Scientist: What surface of the target does the binder cover?

Colleague: A mostly helical patch on a DUF7793 domain-containing protein from Flavobacteriaceae, where exposed hydrophobic side chains lie among positively charged ones. The binder, an 87-residue minibinder, meets it with helices 1 and 4. All structures and binding effects here are computed from modelled interfaces, not measured.

Scientist: The target sequence is: MTSEKDIIQFDRAKLWTENGILFCQIRNTNVNLNLEIETLDNYINAVVKLCNGKPMPFLIDLRSSQGTILNPAAKLLAGNNDLKKLRLSEAFIINSIKMKLLINSYKRIFEPVTPFQIFDNLKDGLEYCIKIKNDYYDGER

The starting binder is: MSKEERLEKVFEEIEDAVKKFAKKNGGKVSLEGFEEYLKENVSEERIEKLKEEAEEILKELGLSEEEAEEIYNSVLKFFLNILEALQ

In silico complex, binder last:
């Protein structure tokens, strides 16, 4: 428990902020379970609440995820106006080439605007998010 | 070009073929329908070569033959599912 950490826990995802970074950990091990639109709405609302109007880099940990994104859910995620204002960048943390291929396809088809990078470890992803945060909030520097 | 960059380029070409198929068929797609489209519009030889190249690169990255085939099929199914709903 820390005074700077707000956490919202779902059955298959944990979302929190820490030091100006929005963390999203997805824990879906069922390859046949796709992200449903209703569940995605709940996740988006949680991100909006956690960011509380402050743009942040997003660190998205997919190392425990086996699923995929259905196209309606992908459109909602990509096109959401609140997320567009809040997500400064995306760091995707993965452990498989399959997930890398899926993320790159998603970014090409649906959301090419938000800067992103893909990492195979948390440390490098966190360093990327910290740099983005510092560049943005060090102010017009 | 790195092995991963080569792999991405192979899947980009497959993705382009799937996009053309979906656009021509009003976004309603199935694996069987995509295979029929390929016979009519893209040489079956070319798609098989792309599949073989993808699976070979995956094996060069350390995956078994079974794992490489599973990944190819999973990514192709993802492309088809994504594009089916673009309507």
């Amino acid at each position: 428990m820390t005074s700077e950490k707000d956490i919202i826990q779902f059955d298959r995802a944990k979302l929190w902020t820490e030091n100006g970074i929005l963390f999203c950990q997805i824990r879906n091990t069922n390859v046949n379970l796709n992200l449903e639109i209703e569940t995605l709405d709940n996740y988006i609302n949680a991100v909006v609440k956690l960011c509380n109007g402050k743009p942040m880099p997003f660190l998205i940990d997919l190392r425990s995820s086996q699923g995929t994104i259905l196209n309606p859910a992908a459109k909602l995620l990509a096109g959401n106006n609140d997320l567009k204002k809040l997500r400064l960048s995306e760091a995707f943390i993965i452990n498989s080439i399959k997930m890398k291929l899926l993320i790159n396809s998603y970014k090409r088809i649906f959301e090419p605007v938000t800067p992103f990078q893909i990492f195979d470890n948390l440390k490098d992803g966190l360093e990327y998010c910290i740099k983005i945060k510092n560049d943005y909030y060090d102010g017009e520097r | 070009m790195s092995k991963e960059e080569r792999l991405e380029k192979v899947f980009e070409e497959i993705e382009d073929a799937v996009k053309k198929f979906a656009k021509k068929n009003g976004g309603k797609v199935s694996l069987e329908g995509f295979e029929e489209y390929l016979k009519e519009n893209v040489s079956e030889e070319r798609i098989e070569k792309l599949k073989e190249e993808a699976e070979e690169i995956l094996k060069e990255l350390g995956l078994s033959e079974e794992e490489a085939e599973e990944i190819y099929n999973s990514v192709l199914k993802f492309f088809l599912n994504i594009l089916e709903a673009l309507q």

How do they fit together?

Colleague: The target presents Ile97, Leu101, Leu102, Ile109 and Phe110 to the binder's Leu7, Phe11, Val75, Phe78 and Ile82, among others. Binder glutamates pair with the target's Lys98, Lys100 and Arg108. Each mutant is made from the running best, initially this design, and compared with it.

Scientist: Would I82K, in helix 4, change how the binder holds the target?

Colleague: Yes, it is predicted to bind far more weakly. The binder's Ile82 rests against the target's Ile109 and Phe110, and with lysine there is no reliable bound structure. Pushing a charge against those hydrophobic side chains is probably costly.

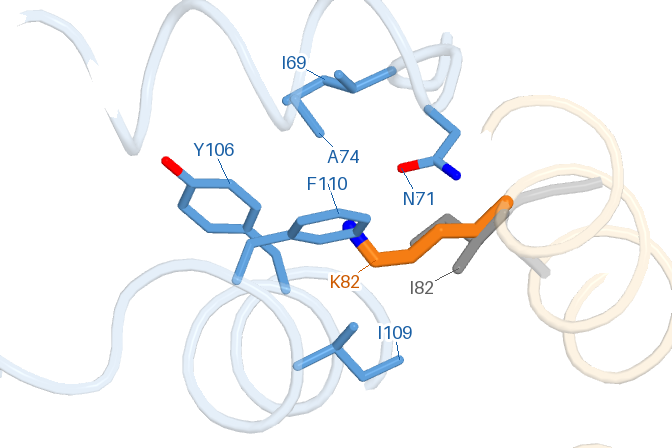
I82K, laid onto the earlier design's pose near target Tyr106, Ile109 and Phe110, with the old side chain gray, the new one orange and target residues blue. Here and below, any dashes link polar atoms that lie close in one sampled model; the text counts only contacts that most of the models share.

Scientist: Does L7M, in helix 1, compromise binding?

Colleague: Yes, severely, by the prediction. The binder's Leu7 nestles against the target's Ile97 and Leu101, while the mutant's placement is uncertain. Methionine is also hydrophobic, so the loss may reflect its longer, more flexible, unbranched shape.

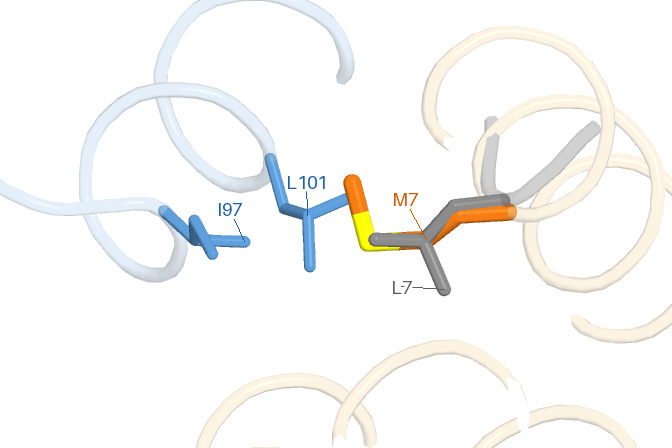
L7M beside target Ile97 and Leu101.

Scientist: How would you describe the impact of L7Y?

Colleague: Strongly negative, most likely. No dependable pose emerges to replace leucine's contacts with the target's Ile97 and Leu101. With both a flexible chain and a bulky ring faring badly, I infer that this spot needs something close to leucine's shape.

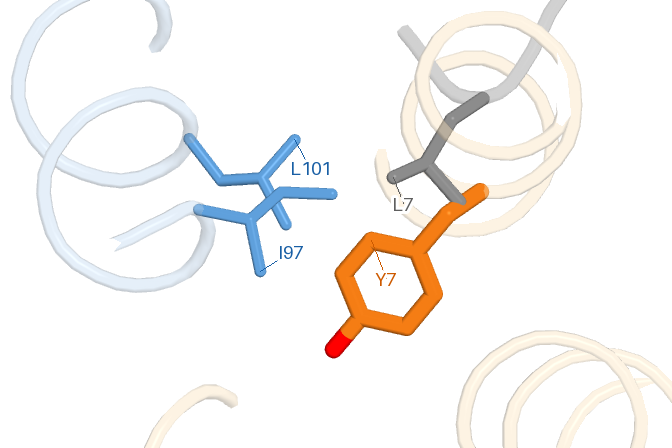
L7Y beside target Ile97 and Leu101.

Scientist: Would F78M, in helix 4, make any difference?

Colleague: Yes, predicted binding is weaker. The binder's Phe78 lies against the target's Leu102 and Ser105. Methionine keeps Leu102 and reaches Leu70, but leaves Ser105. A broad, rigid ring may fill this space better than a slender chain.

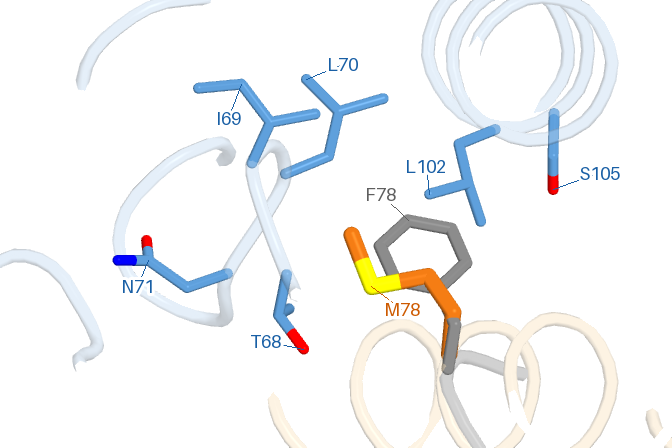
F78M with target Leu70, Leu102 and Ser105.

Scientist: Does I82L compromise binding?

Colleague: No, it's a predicted improvement and becomes the running best. Leucine keeps the target's Ile109 and Phe110 and adds Tyr106, while the binder's Leu83 and Leu86 now touch Ile109. Leucine branches farther from the backbone than isoleucine and suits helices better, which may let helix 4 settle closer. The gain comes even though the binder's Glu8 and Glu12 lose their salt bridges to target Arg108, and Glu8 leaves Leu101.

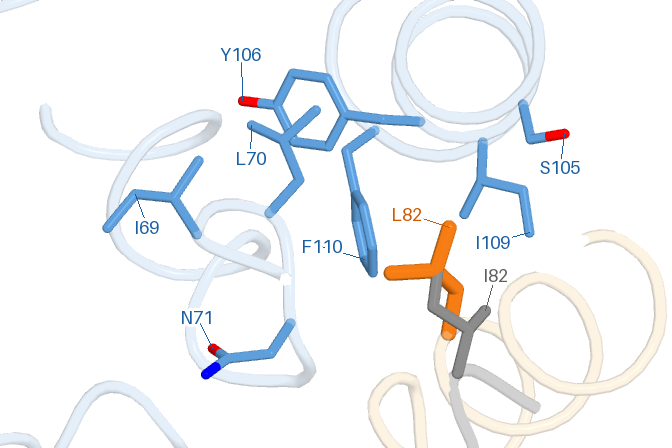
I82L with target Tyr106, Ile109 and Phe110.

Scientist: What is the impact of V75A, F78L and L83E together?

Colleague: Very negative, in the prediction. In the running best, the binder's Val75 meets target Leu101, Phe78 meets Thr68, Leu102, Ser105 and Tyr106, and Leu83 meets Ile109. The mutant has no trustworthy pose. Shrinking two hydrophobic side chains and putting a charge on another could all hurt, but their shares can't be separated.

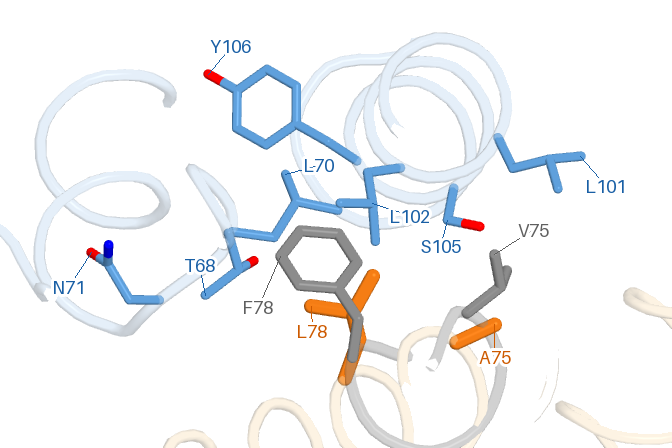
F78L and V75A near target Leu101, Leu102, Ser105 and Tyr106.

Scientist: Would F78V, L82I and L86H alter binding?

Colleague: Yes, it is expected to be much weaker. The binder's Val78 retains target Thr68 and Leu102 but loses Ser105 and Tyr106. Ile82 also gives up Tyr106, and both His86 and Phe79 lose Ile109. Reversing the earlier leucine gain presumably contributes, alongside the missing ring.

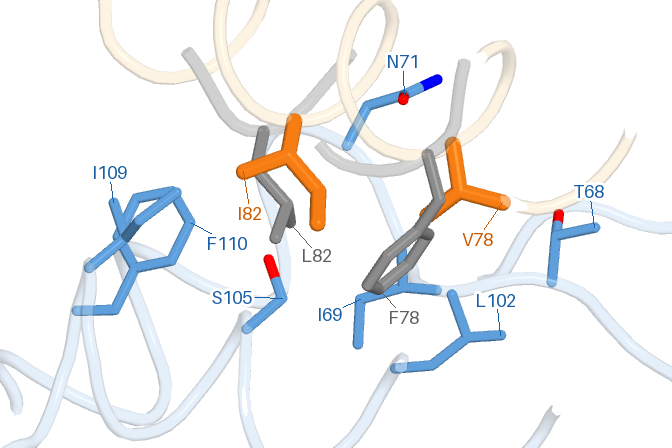
L82I and F78V with target Leu102, Ser105, Ile109 and Phe110.

Scientist: Do E12T, F78N and L82H compromise binding?

Colleague: Yes, the predicted loss is large. The binder's Glu12 had touched target Arg108, while Phe78 and Leu82 covered the stretch from Leu102 to Phe110. The mutant cannot be placed with confidence. I suspect the polar replacements on that hydrophobic surface, though no mutation is isolated.

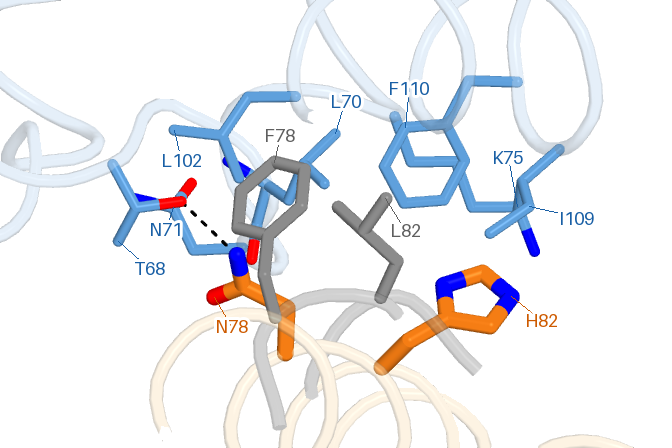
F78N and L82H near target Leu102, Ile109 and Phe110.

Scientist: How would you describe the effect of N81D, L83A and L86A?

Colleague: Negligible, most likely, so the running best stays. The binder's Asp81 gains a contact with target Asn71. Ala83 and Ala86 both lose Ile109, though Ala86 still touches Phe110. Elsewhere, binder Glu15 gains Ile109 as Phe79 leaves it, and contacts with target Ile97 and Asn104 lapse. The two leucines seem dispensable, unless gains mask their loss.

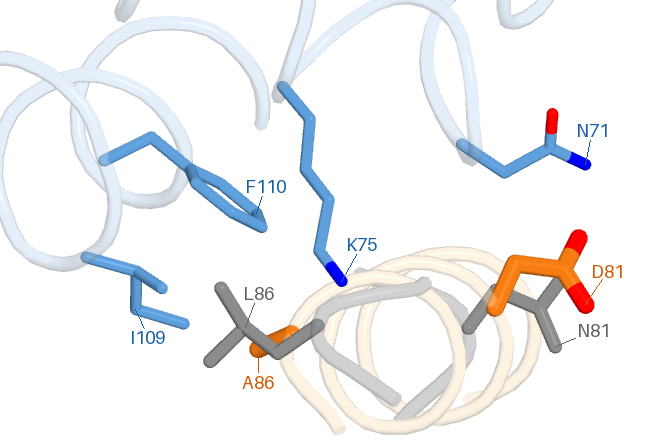
L86A and N81D with target Asn71, Ile109 and Phe110.

Scientist: Would E15A, K19M and F79Q leave the binder binding any differently?

Colleague: Yes, more strongly, by the prediction, and this is the new running best. The binder's Ala15 trades glutamate's hydrogen bond to target Ser105 and salt bridge to Arg108 for contact with Ile109. Met19 also meets Ile109, and removes a lysine that sat unfavorably near the positive Arg108. Gln79 keeps phenylalanine's contacts with Ser105 and Ile109 and adds a hydrogen bond to Ser105.

The binder's Glu12 also regains its Arg108 salt bridge and Ala85 reaches Phe110, although Glu8 loses its hydrogen bond to Asn104 and Leu86 leaves Ile109. Less repulsion and better cover for Ile109 are plausible reasons, but the credit belongs to the set.

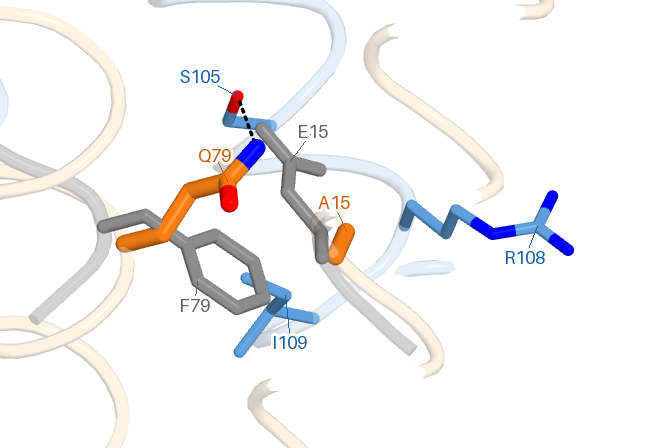
F79Q and E15A with target Ser105, Arg108 and Ile109.

Scientist: Do E8V, A17L and L86A compromise binding?

Colleague: No, the mutant is predicted to match the running best, which stays. The binder's Val8 loses glutamate's salt bridge to target Lys100 but touches Lys100 and Asn104. Position 17 has no lasting target contact either way. Ala86 keeps Phe110, while Ala85 loses it. The salt bridge may be worth little, as is common for exposed ones.

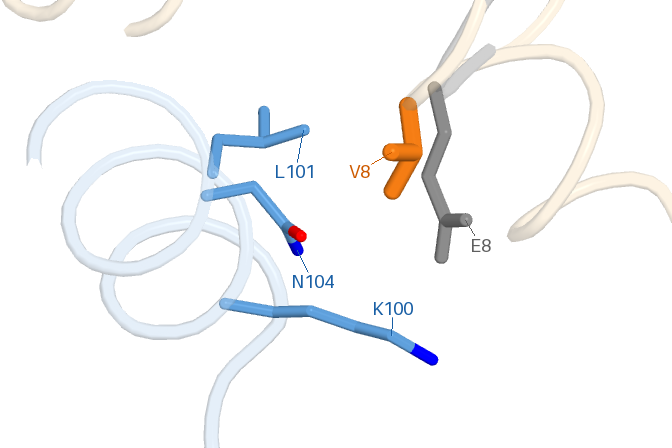
E8V with target Lys100, Leu101 and Asn104.

Scientist: And the impact of N81M?

Colleague: Negligible, going by the prediction, so it isn't kept. The binder's Asn81 has no consistent partner on the target. Methionine reaches Asn71, while binder Ala85 slips off Phe110. As with aspartate here, touching Asn71 brings no evident net gain.

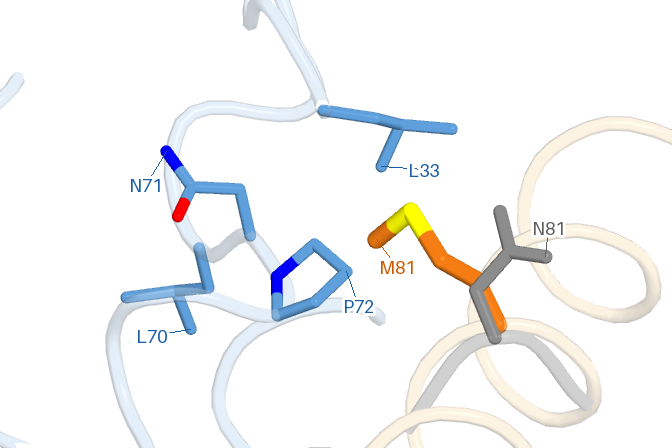
N81M near target Leu70, Asn71 and Pro72.

Scientist: Would E70R, F78V and Q79S change binding?

Colleague: Yes, the modelled binding is far weaker. The binder's Arg70 cannot replace glutamate's salt bridge to the positive target Lys98. Val78 touches Leu70 and Leu102 but abandons Ser105 and Tyr106. Ser79 preserves the hydrogen bond to Ser105 without glutamine's packing, and Leu82 loses Ile109. That hydrogen bond apparently cannot offset the combined losses.

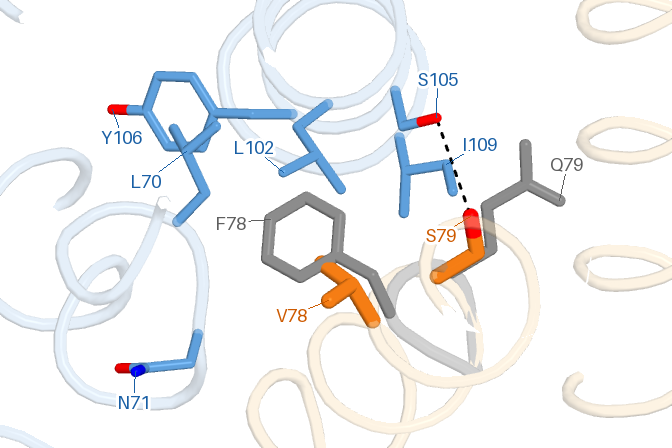
F78V and Q79S with target Leu102, Ser105, Tyr106 and Ile109.

Scientist: Do E70A, F78L and L82T compromise binding?

Colleague: Yes, heavily, in the prediction. The binder's Ala70 forfeits the salt bridge to target Lys98, and Leu78 holds only Leu102. Thr82 keeps Ile109 and makes a backbone hydrogen bond with Asn71, but loses Ser105, Tyr106 and Phe110. Binder Ala85 and Leu86 leave Phe110 too. The smaller side chains probably uncover too much hydrophobic surface.

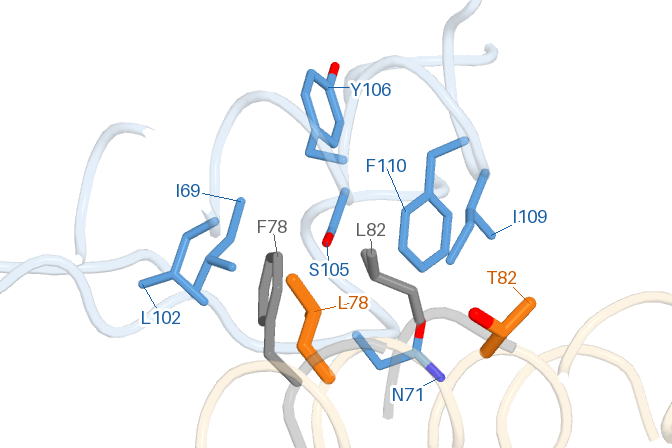
F78L and L82T with target Asn71, Leu102, Ile109 and Phe110.

Scientist: How would you describe the impact of E12L?

Colleague: Most likely negligible, and the running best stands. The binder's Leu12 loses glutamate's salt bridge to target Arg108 but still lies along that side chain and adds Asn104. Binder Glu8 gains a hydrogen bond to Asn104, while Leu58 leaves Ile97. Contact with arginine's hydrocarbon stem may serve about as well as pairing with its charge.

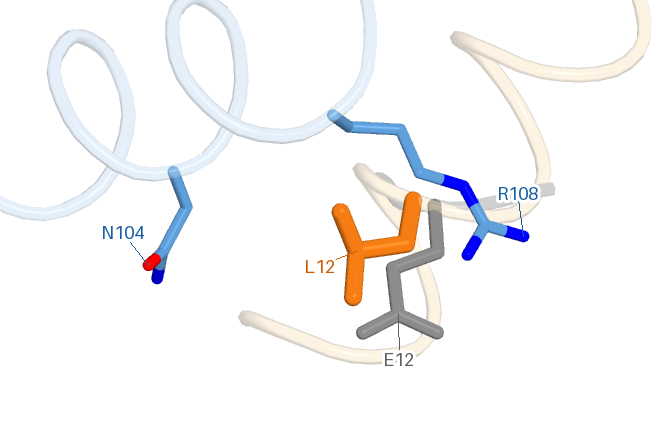
E12L with target Asn104 and Arg108.

Scientist: Would E12N, L82Y and A85I shift binding?

Colleague: Yes, it is predicted to weaken. The binder's Asn12 touches target Arg108 without a salt bridge. Tyr82 keeps Ile109 and Phe110 but loses Ser105 and Tyr106. Ile85 adds Pro72 and Lys75, and Val75 of the binder gains Leu102, while Leu86 loses Phe110. Since E12L tolerates losing the bridge, I suspect the tyrosine's fit, though that isn't isolated.

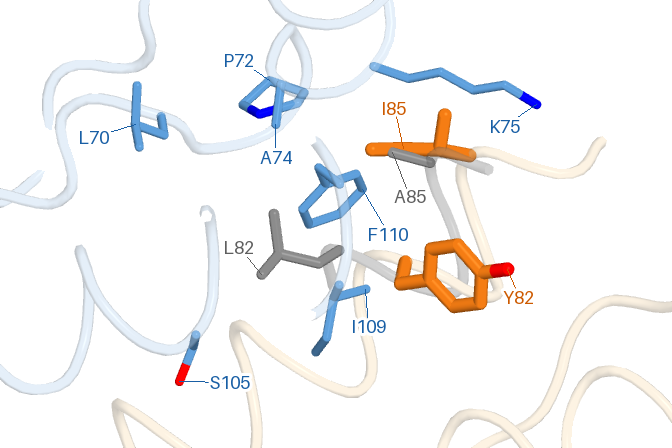
L82Y and A85I with target Pro72, Lys75, Ile109 and Phe110.

Scientist: Do D16L, L82F and L86S compromise binding?

Colleague: Yes, a large drop is predicted. The binder's Leu16 loses aspartate's salt bridge to target Arg108. Phe82 keeps Tyr106 and Phe110 but exchanges Ser105 and Ile109 for Asn71 and Ala74. Ser86 moves from Phe110 to Lys75, Leu83 leaves Ile109, and Glu8 switches from Lys100 to Asn104 and Arg108. The ring may be too bulky to sit as leucine does, but the other mutations could contribute.

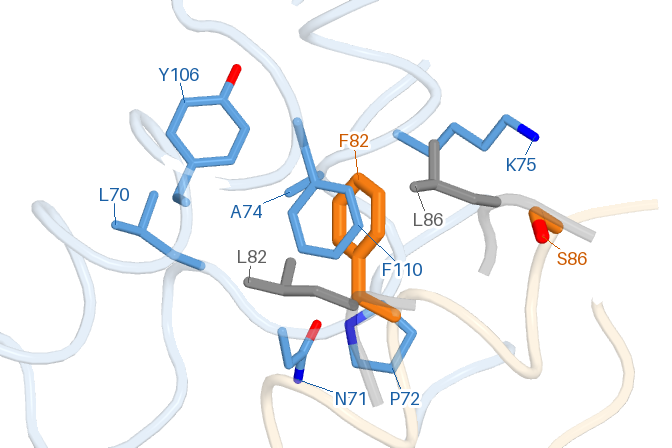
L82F and L86S with target Asn71, Ala74, Lys75 and Phe110.

Scientist: What is the impact of F11M?

Colleague: Negligible, most likely, so the binder's Phe11 stays. Both side chains rest against target Leu101, suggesting that this position needs hydrophobic cover more than a ring.

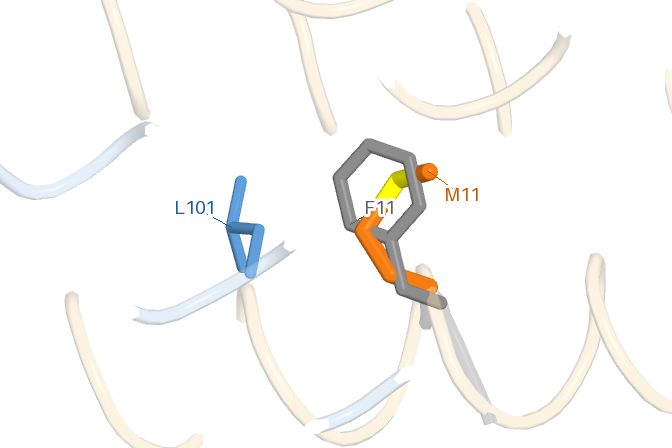
F11M beside target Leu101.

Scientist: Which design is best overall?

Colleague: The one carrying I82L, E15A, K19M and F79Q. It is predicted to bind far better than the start, with a confidently modelled interface. Its sequence is: MSKEERLEKVFEEIADAVMKFAKKNGGKVSLEGFEEYLKENVSEERIEKLKEEAEEILKELGLSEEEAEEIYNSVLKFQLNLLEALQ

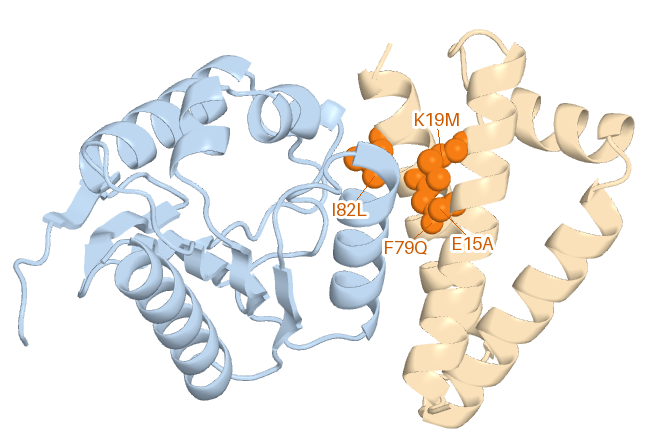
The whole final complex, with the target pale blue, the binder pale orange and side chains that differ from the start as orange spheres.

Scientist: So what does this target want from a binder?

Colleague: The predictions favor closely fitted hydrophobic side chains at three binder positions: Leu7 against target Ile97 and Leu101, Phe78 against Leu102, Ser105 and Tyr106, and Leu82 against Tyr106, Ile109 and Phe110. As a set, they also favor binder Ala15 and Met19 beside target Ile109, with Gln79 hydrogen bonding to Ser105.

Binder positions 8, 11, 12, 81, 83 and 86 tolerate some substitutions. Acidic residues complement the target's positive rim, but the salt bridges from binder Glu8 and Glu12 look replaceable, and those from Asp16 and Glu70 are never tested alone. The predictions argue against methionine or tyrosine at 7, losing the ring at 78, and a charge at 82. Polar or aromatic residues at 82, and lysine facing target Arg108, also look best avoided, though that evidence comes from combined mutations.